# Fitting a nanobody to a bacterial acetyltransferase domain

How do you cover an oily surface without stranding the polar groups scattered across it? That is the problem posed by our site on a bacterial N-acetyltransferase domain-containing protein. Phenylalanines and leucines lie close to an arginine, and one loop mixes hydrophobic side chains with glutamate, histidine and serine.

Here is the target: MEYFLKKLSYQETIALYNQIQEEFTAYGFGAYAVEEKVTGAFIGFVGLHNVTFEVDFAPTVEILWRLLPEFWGRGYATEAAVACLNYAKEELKLKEVVSFTSLFNKRSEHVMQKIGMTRIKEFNHPLVEPEHSLYRHVLYKIVL

And here is our starting nanobody: EVQLVESGGGLVQAGGSLRLSCVASGILLILLDIAWYRQPPGNERDWVATIMDGVISYADSVKGRFTVSRDNAKNTLYLQMNSLEPEDTATYYCWDYLLRIWGQGTLVTVSS

Predicted structure:
Amino acid sequence: MEYFLKKLSYQETIALYNQIQEEFTAYGFGAYAVEEKVTGAFIGFVGLHNVTFEVDFAPTVEILWRLLPEFWGRGYATEAAVACLNYAKEELKLKEVVSFTSLFNKRSEHVMQKIGMTRIKEFNHPLVEPEHSLYRHVLYKIVL
Amino acid sequence: EVQLVESGGGLVQAGGSLRLSCVASGILLILLDIAWYRQPPGNERDWVATIMDGVISYADSVKGRFTVSRDNAKNTLYLQMNSLEPEDTATYYCWDYLLRIWGQGTLVTVSS
């Protein structure tokens, strides 16, 4: 990891974690920084987000993850997502969680499958403009 | 605190160009999905362009004239606006899909 990214990762991870915990309490979004154990390098985040936009499966809670591209394909998203689902179950007492991504994001869809989520349906994301090529999404769900 | 701050607006003659910046703080911009919106005087906000999963889409009214780019080292999203028309006069905002946070906006005025 470049020195610049490593420096931003530590400061931004702490700030993101603190803000996201506050945002989840206030607005229903919270996340954890994902860090490599040995180096402390920032990899990305995994989080929970209240789904309140107008879809037939809302209101509910979404799990999501975003990793820096250099860390893709190493099982980190799966590991982080499992830890986040355990937190959702044990600490937040959630009974179910959804996840969704564009139809073309096969990497994220594979993670959803690997953590035991079930494919429910496709839908048009109401916050994405219809002209956007990533307008169509797939929905997964897991009972905790 | 996560913030988005726009800059680069100003007065420009029709046919001219401007480049707007949206600087993210409190989060790495590469981890966000971000849209540009604009609000013409006395009107509602209109969608301009979005970058999501690295894929960029544009509203028909700006396609071919506006270009979105990202500089991850500067944690900045750009909107390059060419061939500006008086109808492009608006306050331009960036908006984040993850936290649904708006910037404060930057005013672009295109004169005849």

Nothing you will hear is measured: the structures are predictions, and each change in binding is a computer model's assessment of them. Numbering runs sequentially along each chain and follows no antibody scheme.

At the outset, the binder's CDR1 loop meets target F42, F45 and the stretch from R66 to P69. CDR2 and the framework lie along the target loop from V128 to L134, while CDR3 reaches target residues including F29, L64 and L127. Each step makes one substitution in the baseline, our best design so far.

## 1. L98→F

We begin in CDR3, where L98→F is predicted to weaken binding. The leucine nestles against target F29, F45 and L64. Phenylalanine keeps L64 but exchanges F29 and F45 for target H49, and the binder shifts. The rigid ring may be unable to settle where leucine does. We keep the starting design.

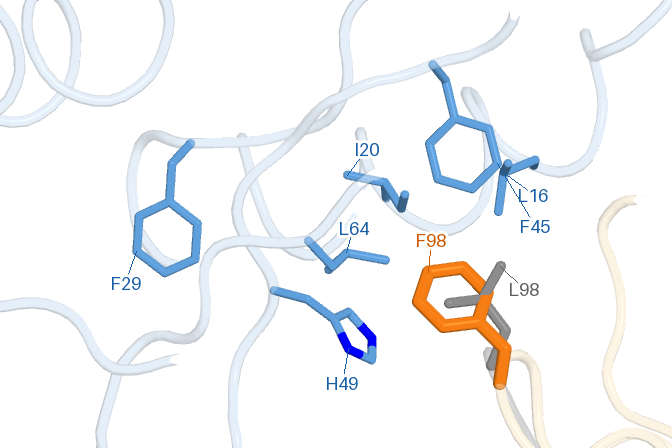
L98→F beside target F29, F45, H49 and L64, with the old side chain in gray, the new one in orange and target residues in blue. Each close-up shows one of several predicted models, with close polar atoms joined by dashes; some don't hold up in repeat predictions, and the text doesn't count them.

## 2. I30→M

In CDR1, I30→M is predicted to be tolerated, with no clear gain. Isoleucine touches target P69, and the longer methionine reaches L68 as well. Elsewhere, binder R100 gains a hydrogen bond to target T52. The cost of ordering a flexible side chain may offset these additions, and the baseline stands.

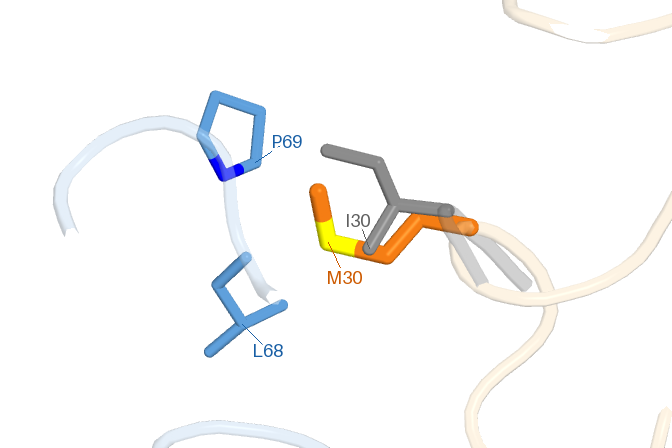
I30→M with target L68 and P69.

## 3. W95→Q

W95→Q, in CDR3, is expected to reduce affinity. Tryptophan rests against target L127, whereas glutamine finds no lasting partner, so lost hydrophobic contact is a likely cause. CDR2 also adjusts, gaining hydrogen bonds to target H132 and N105 while giving up some packing against H132 and L134. Tryptophan stays.

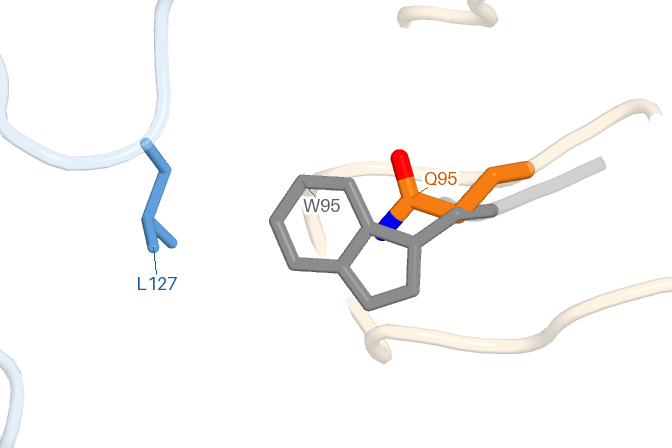
W95→Q next to target L127.

## 4. M52→I

Moving to CDR2, M52→I is predicted to be damaging. Methionine lies against target V128 and L134; isoleucine retains them and adds H132. However, binder D53 loses target L134, and binder I30 loses target P69. Branching close to the backbone may disturb how the binder sits, and we retain methionine.

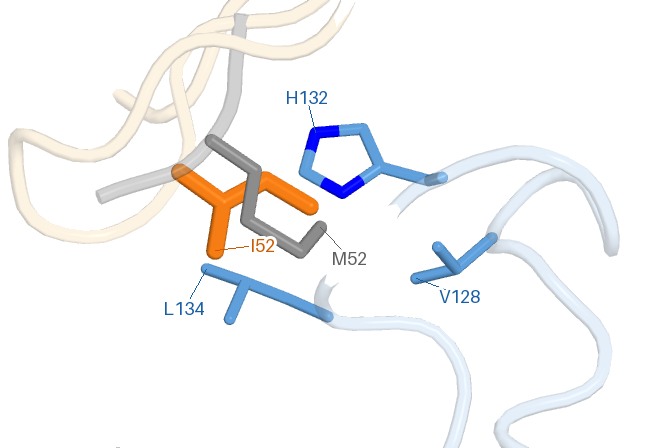
M52→I among target V128, H132 and L134.

## 5. I27→D

The CDR1 substitution I27→D is predicted to weaken binding sharply. Isoleucine only grazes target L16, and aspartate makes no stable contact, but the whole binder moves. Its D53 gains a salt bridge to target R66, among other new contacts, while its I30 leaves target P69 and its L31 leaves target F42 and F45. Perhaps isoleucine supports the shape of CDR1 in a way a charged residue cannot. The baseline is unchanged.

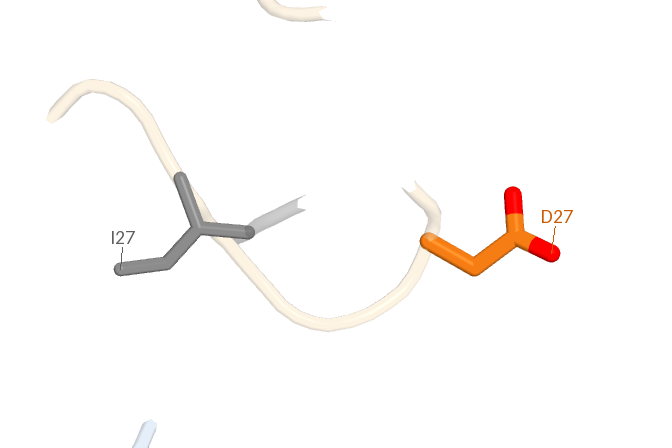
I27→D with the old binder overlaid on the new pose and no target residue near enough to draw.

## 6. S57→Q

We expect S57→Q, in CDR2, to reduce affinity. Serine hydrogen-bonds to target H132 and to the backbone of S133. Glutamine still touches H132 but makes neither bond. Polarity alone seems insufficient, probably because the longer side chain overshoots these partners. We keep serine.

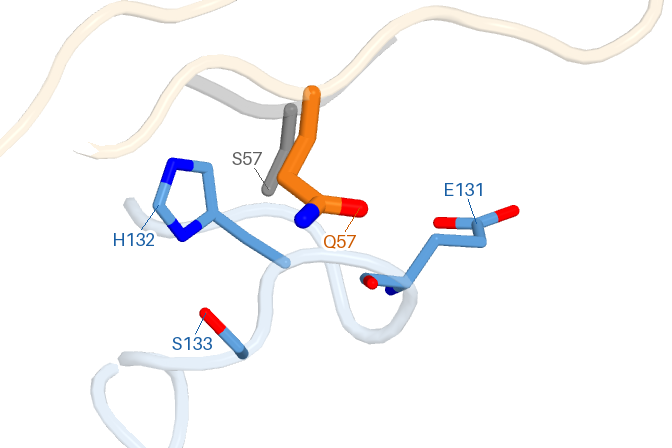
S57→Q alongside target E131, H132 and S133.

## 7. V55→G

Nearby in CDR2, V55→G is predicted to be severely damaging. Valine contacts target H132 and L134 and makes a backbone hydrogen bond with H132; glycine merely brushes L134. Some contacts appear elsewhere, but binder L31 also loses its backbone bond to target R66. Glycine plausibly removes packing and loosens the loop at once, so valine remains.

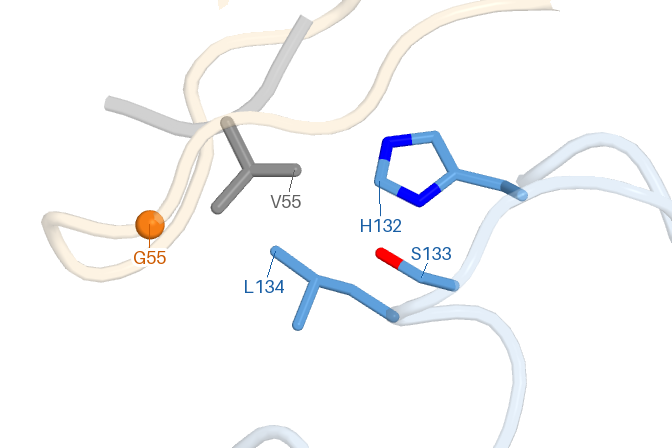
V55→G facing target H132, S133 and L134.

## 8. L99→F

Back in CDR3, L99→F is predicted to strengthen binding. Both residues contact target F29, but an aromatic ring may offer it a broader, better matched surface. In addition, binder T50 gains a backbone hydrogen bond with target H132, and binder D53 bonds to target N105. Those bonds also appear in step 3, so they hardly guarantee a gain. F99 joins the baseline.

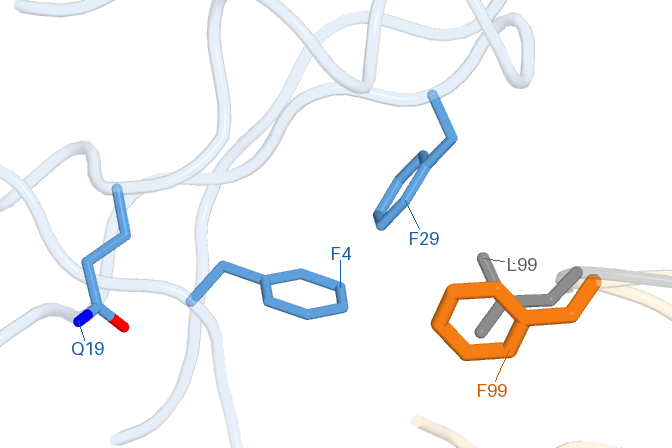
L99→F with target F4, Q19 and F29.

## 9. L98→K

L98→K is expected to reduce affinity greatly. In this baseline, the CDR3 leucine touches target F29 and F45. Lysine leaves them for target H49 and a salt bridge with E62, bringing its positive charge close to target R66. The pose shifts, and binder L31 loses target F42 and its bond to R66. Repulsion and disrupted packing probably outweigh the salt bridge. Leucine stays.

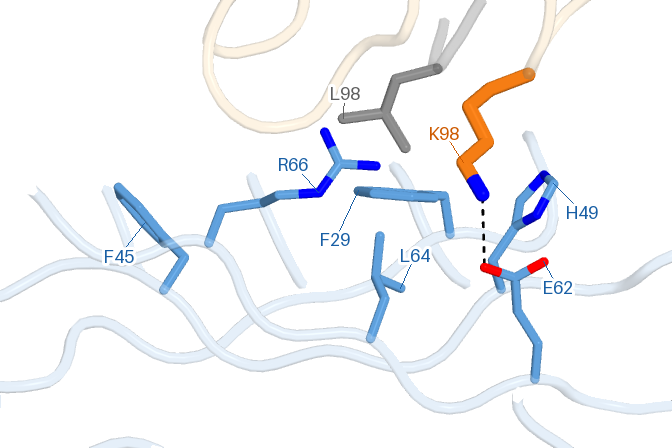
L98→K amid target F29, F45, H49, E62 and R66.

## 10. L98→M

At the same position, L98→M is predicted to weaken binding. Methionine preserves the contacts with target F29 and F45, adds L64 and R66, and makes a backbone hydrogen bond with H49. These contacts do not explain the loss, a reminder that touching more need not mean fitting better. The baseline holds.

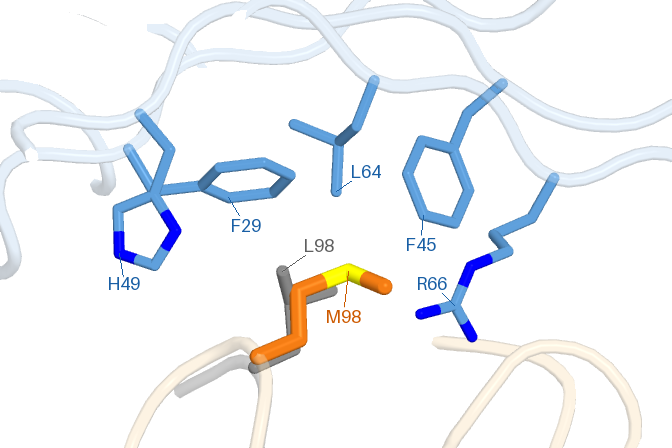
L98→M with target F29, F45, H49, L64 and R66.

## 11. L31→Y

In CDR1, L31→Y is predicted to be damaging. Leucine sits among target F42, F45, R66, L67 and L68, with a backbone hydrogen bond to R66. Tyrosine keeps all of this and adds target G44. Its hydroxyl gains no bond to the target, however, and may be costly to withdraw from water. We continue with leucine.

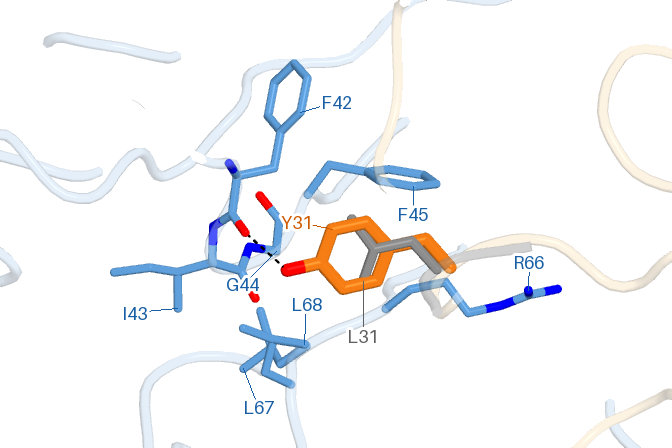
L31→Y surrounded by target F42, G44, F45, R66, L67 and L68.

## 12. Y97→L

Y97→L, in CDR3, is expected to enhance affinity. Tyrosine touches target L127 and V128, while leucine touches only L127. A compact aliphatic side chain may sit more comfortably here, although the contacts alone do not account for the gain. We carry L97 forward alongside F99.

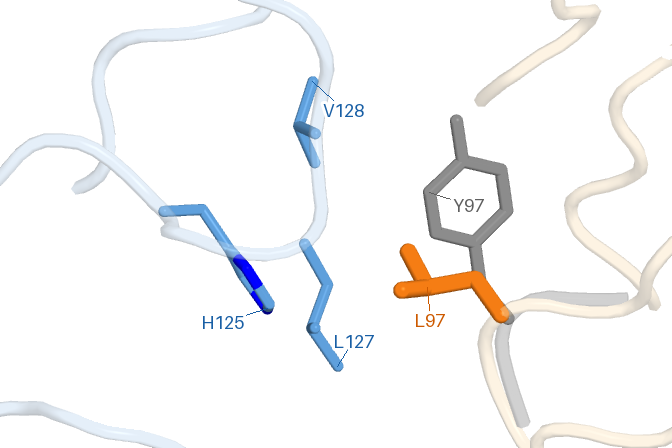
Y97→L near target H125, L127 and V128.

## 13. M52→Y

For M52→Y in CDR2, predicted binding is essentially unchanged. Tyrosine keeps target V128 and L134, adds H132 and H137, and hydrogen-bonds to H137. Meanwhile, binder D53 loses target L134 and binder L98 loses target L64. The gains and losses may simply cancel, and methionine stays in the baseline.

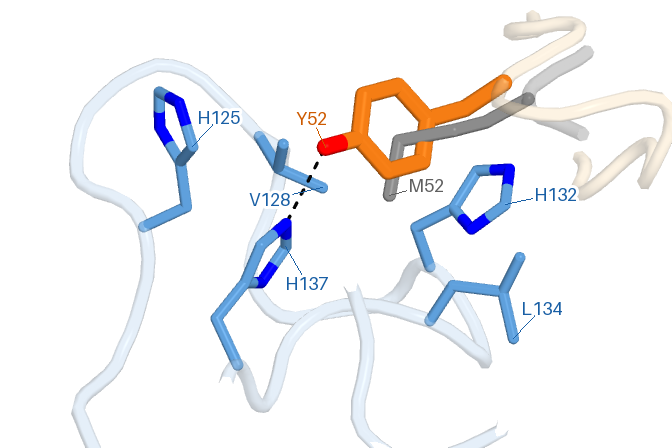
M52→Y beside target V128, H132, L134 and H137.

## 14. L31→F

Returning to CDR1, L31→F is predicted to be advantageous. Phenylalanine keeps leucine's contacts, including the backbone bond to target R66, and adds target G44, although binder I27 and L28 lose some packing.

Recall that tyrosine reaches the very same residues. This suggests that the patch welcomes a ring but penalizes the hydroxyl, with the caveat that the two baselines differ at binder position 97. F31 enters the baseline.

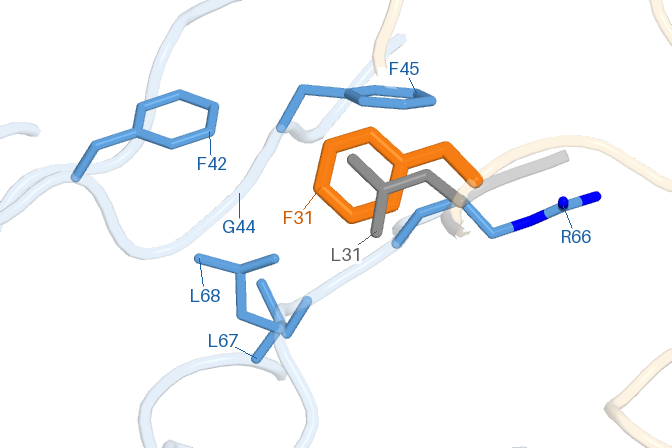
L31→F among target F42, G44, F45, R66, L67 and L68.

## 15. L98→M

On the current baseline, L98→M is predicted to be tolerated, without improvement. The CDR3 leucine now contacts target H49 and L64. Methionine keeps L64 and the backbone bond with H49, and reaches target F29, F45 and R66. Its partners match those in step 10, but leucine's have changed, so a substitution's value appears to depend on its surroundings. We retain leucine.

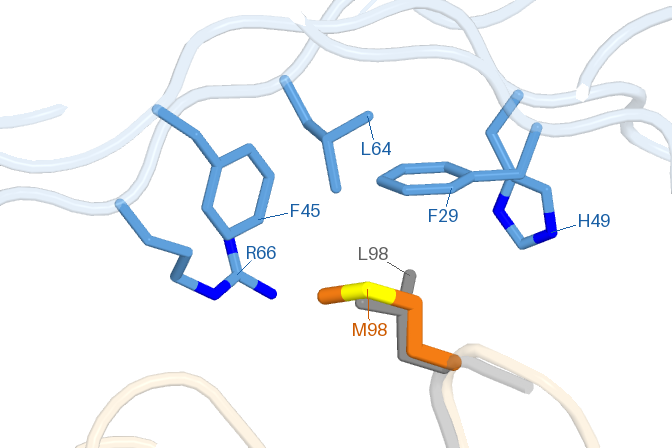
L98→M shown against target F29, F45, H49, L64 and R66.

## 16. L32→F

L32→F, in CDR1, is expected to leave affinity about where it is. Leucine only skims target R66, whereas phenylalanine leans on target F45. Binder I30 also picks up target L68, and binder L98 regains target F29. Why this extra packing brings no benefit is unclear, and the substitution is not carried forward.

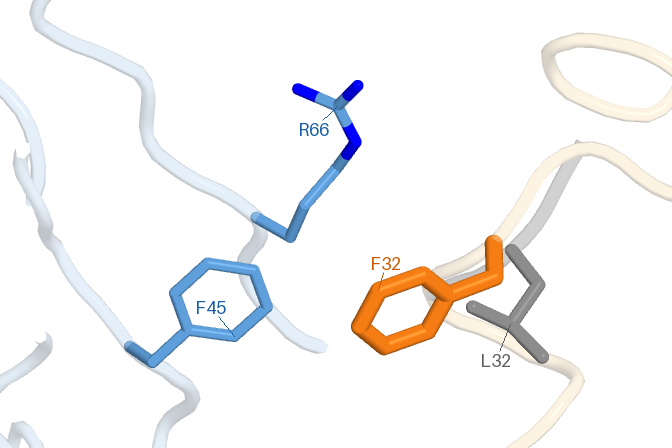
L32→F next to target F45 and R66.

## 17. T50→S

In CDR2, T50→S is predicted to weaken binding. Threonine presses against target H132 and makes a backbone hydrogen bond with it, while serine scarcely reaches it. The difference is just a methyl group, which may both supply packing and orient the residue for bonding. Threonine remains.

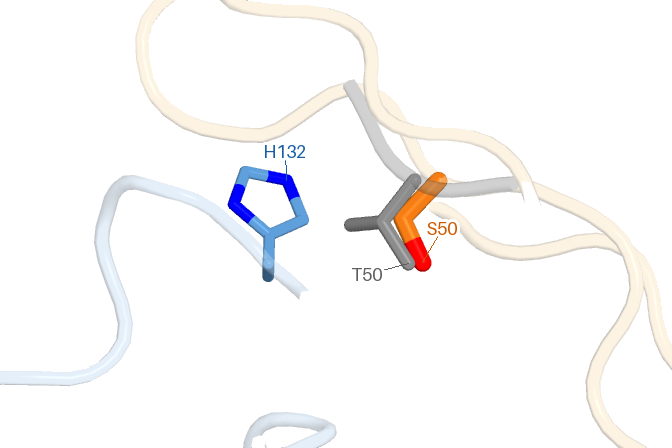
T50→S with target H132.

## 18. S57→R

S57→R, also in CDR2, is predicted to be highly damaging. Arginine still touches target H132 and even hydrogen-bonds to S133, but serine's bond to the backbone of S133 is gone. Glutamine loses that bond too, suggesting that this position needs a short side chain close to the target's main chain. We keep serine.

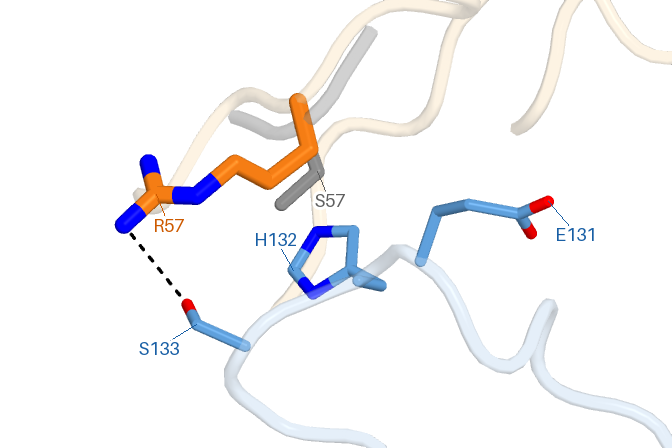
S57→R facing target E131, H132 and S133.

## What this target asks of a binder

The best design carries L31→F + Y97→L + L99→F. It is predicted to bind far more strongly than the starting nanobody, and its interface is modelled with confidence.

Here is its sequence: EVQLVESGGGLVQAGGSLRLSCVASGILLIFLDIAWYRQPPGNERDWVATIMDGVISYADSVKGRFTVSRDNAKNTLYLQMNSLEPEDTATYYCWDLLFRIWGQGTLVTVSS

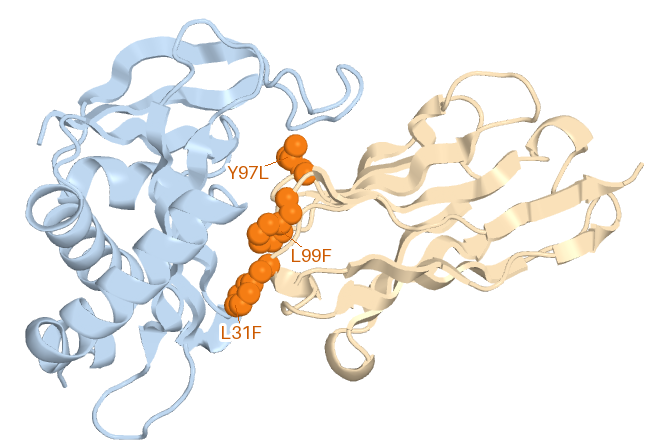
The final complex, with the target in pale blue, the binder in pale orange and the side chains that differ from the start as orange spheres.

On the hydrophobic patches, the predictions favor nonpolar side chains of the right shape. That means phenylalanine at binder position 31, against target F42, F45 and L68, and another at 99, against target F29. They favor tryptophan at 95 and leucine at 97, near target L127. At 98, nothing tried beats leucine, though methionine matches it in one setting.

Along the target loop around H132, the predictions favor the compact binder residues T50, V55 and S57, which combine close packing with hydrogen bonds, and methionine or tyrosine at 52. Binder D33 pairs with target R66, and binder Y37 and W47 meet target E129, but no step tests their importance.

Finally, the predictions argue against aspartate at binder position 27, tyrosine at 31, isoleucine at 52, glutamine at 95, and lysine or phenylalanine at 98. They also discourage trimming 50 or 55 and lengthening 57. Across this site, they reward a side chain that suits its surroundings more reliably than one that simply touches more of the target.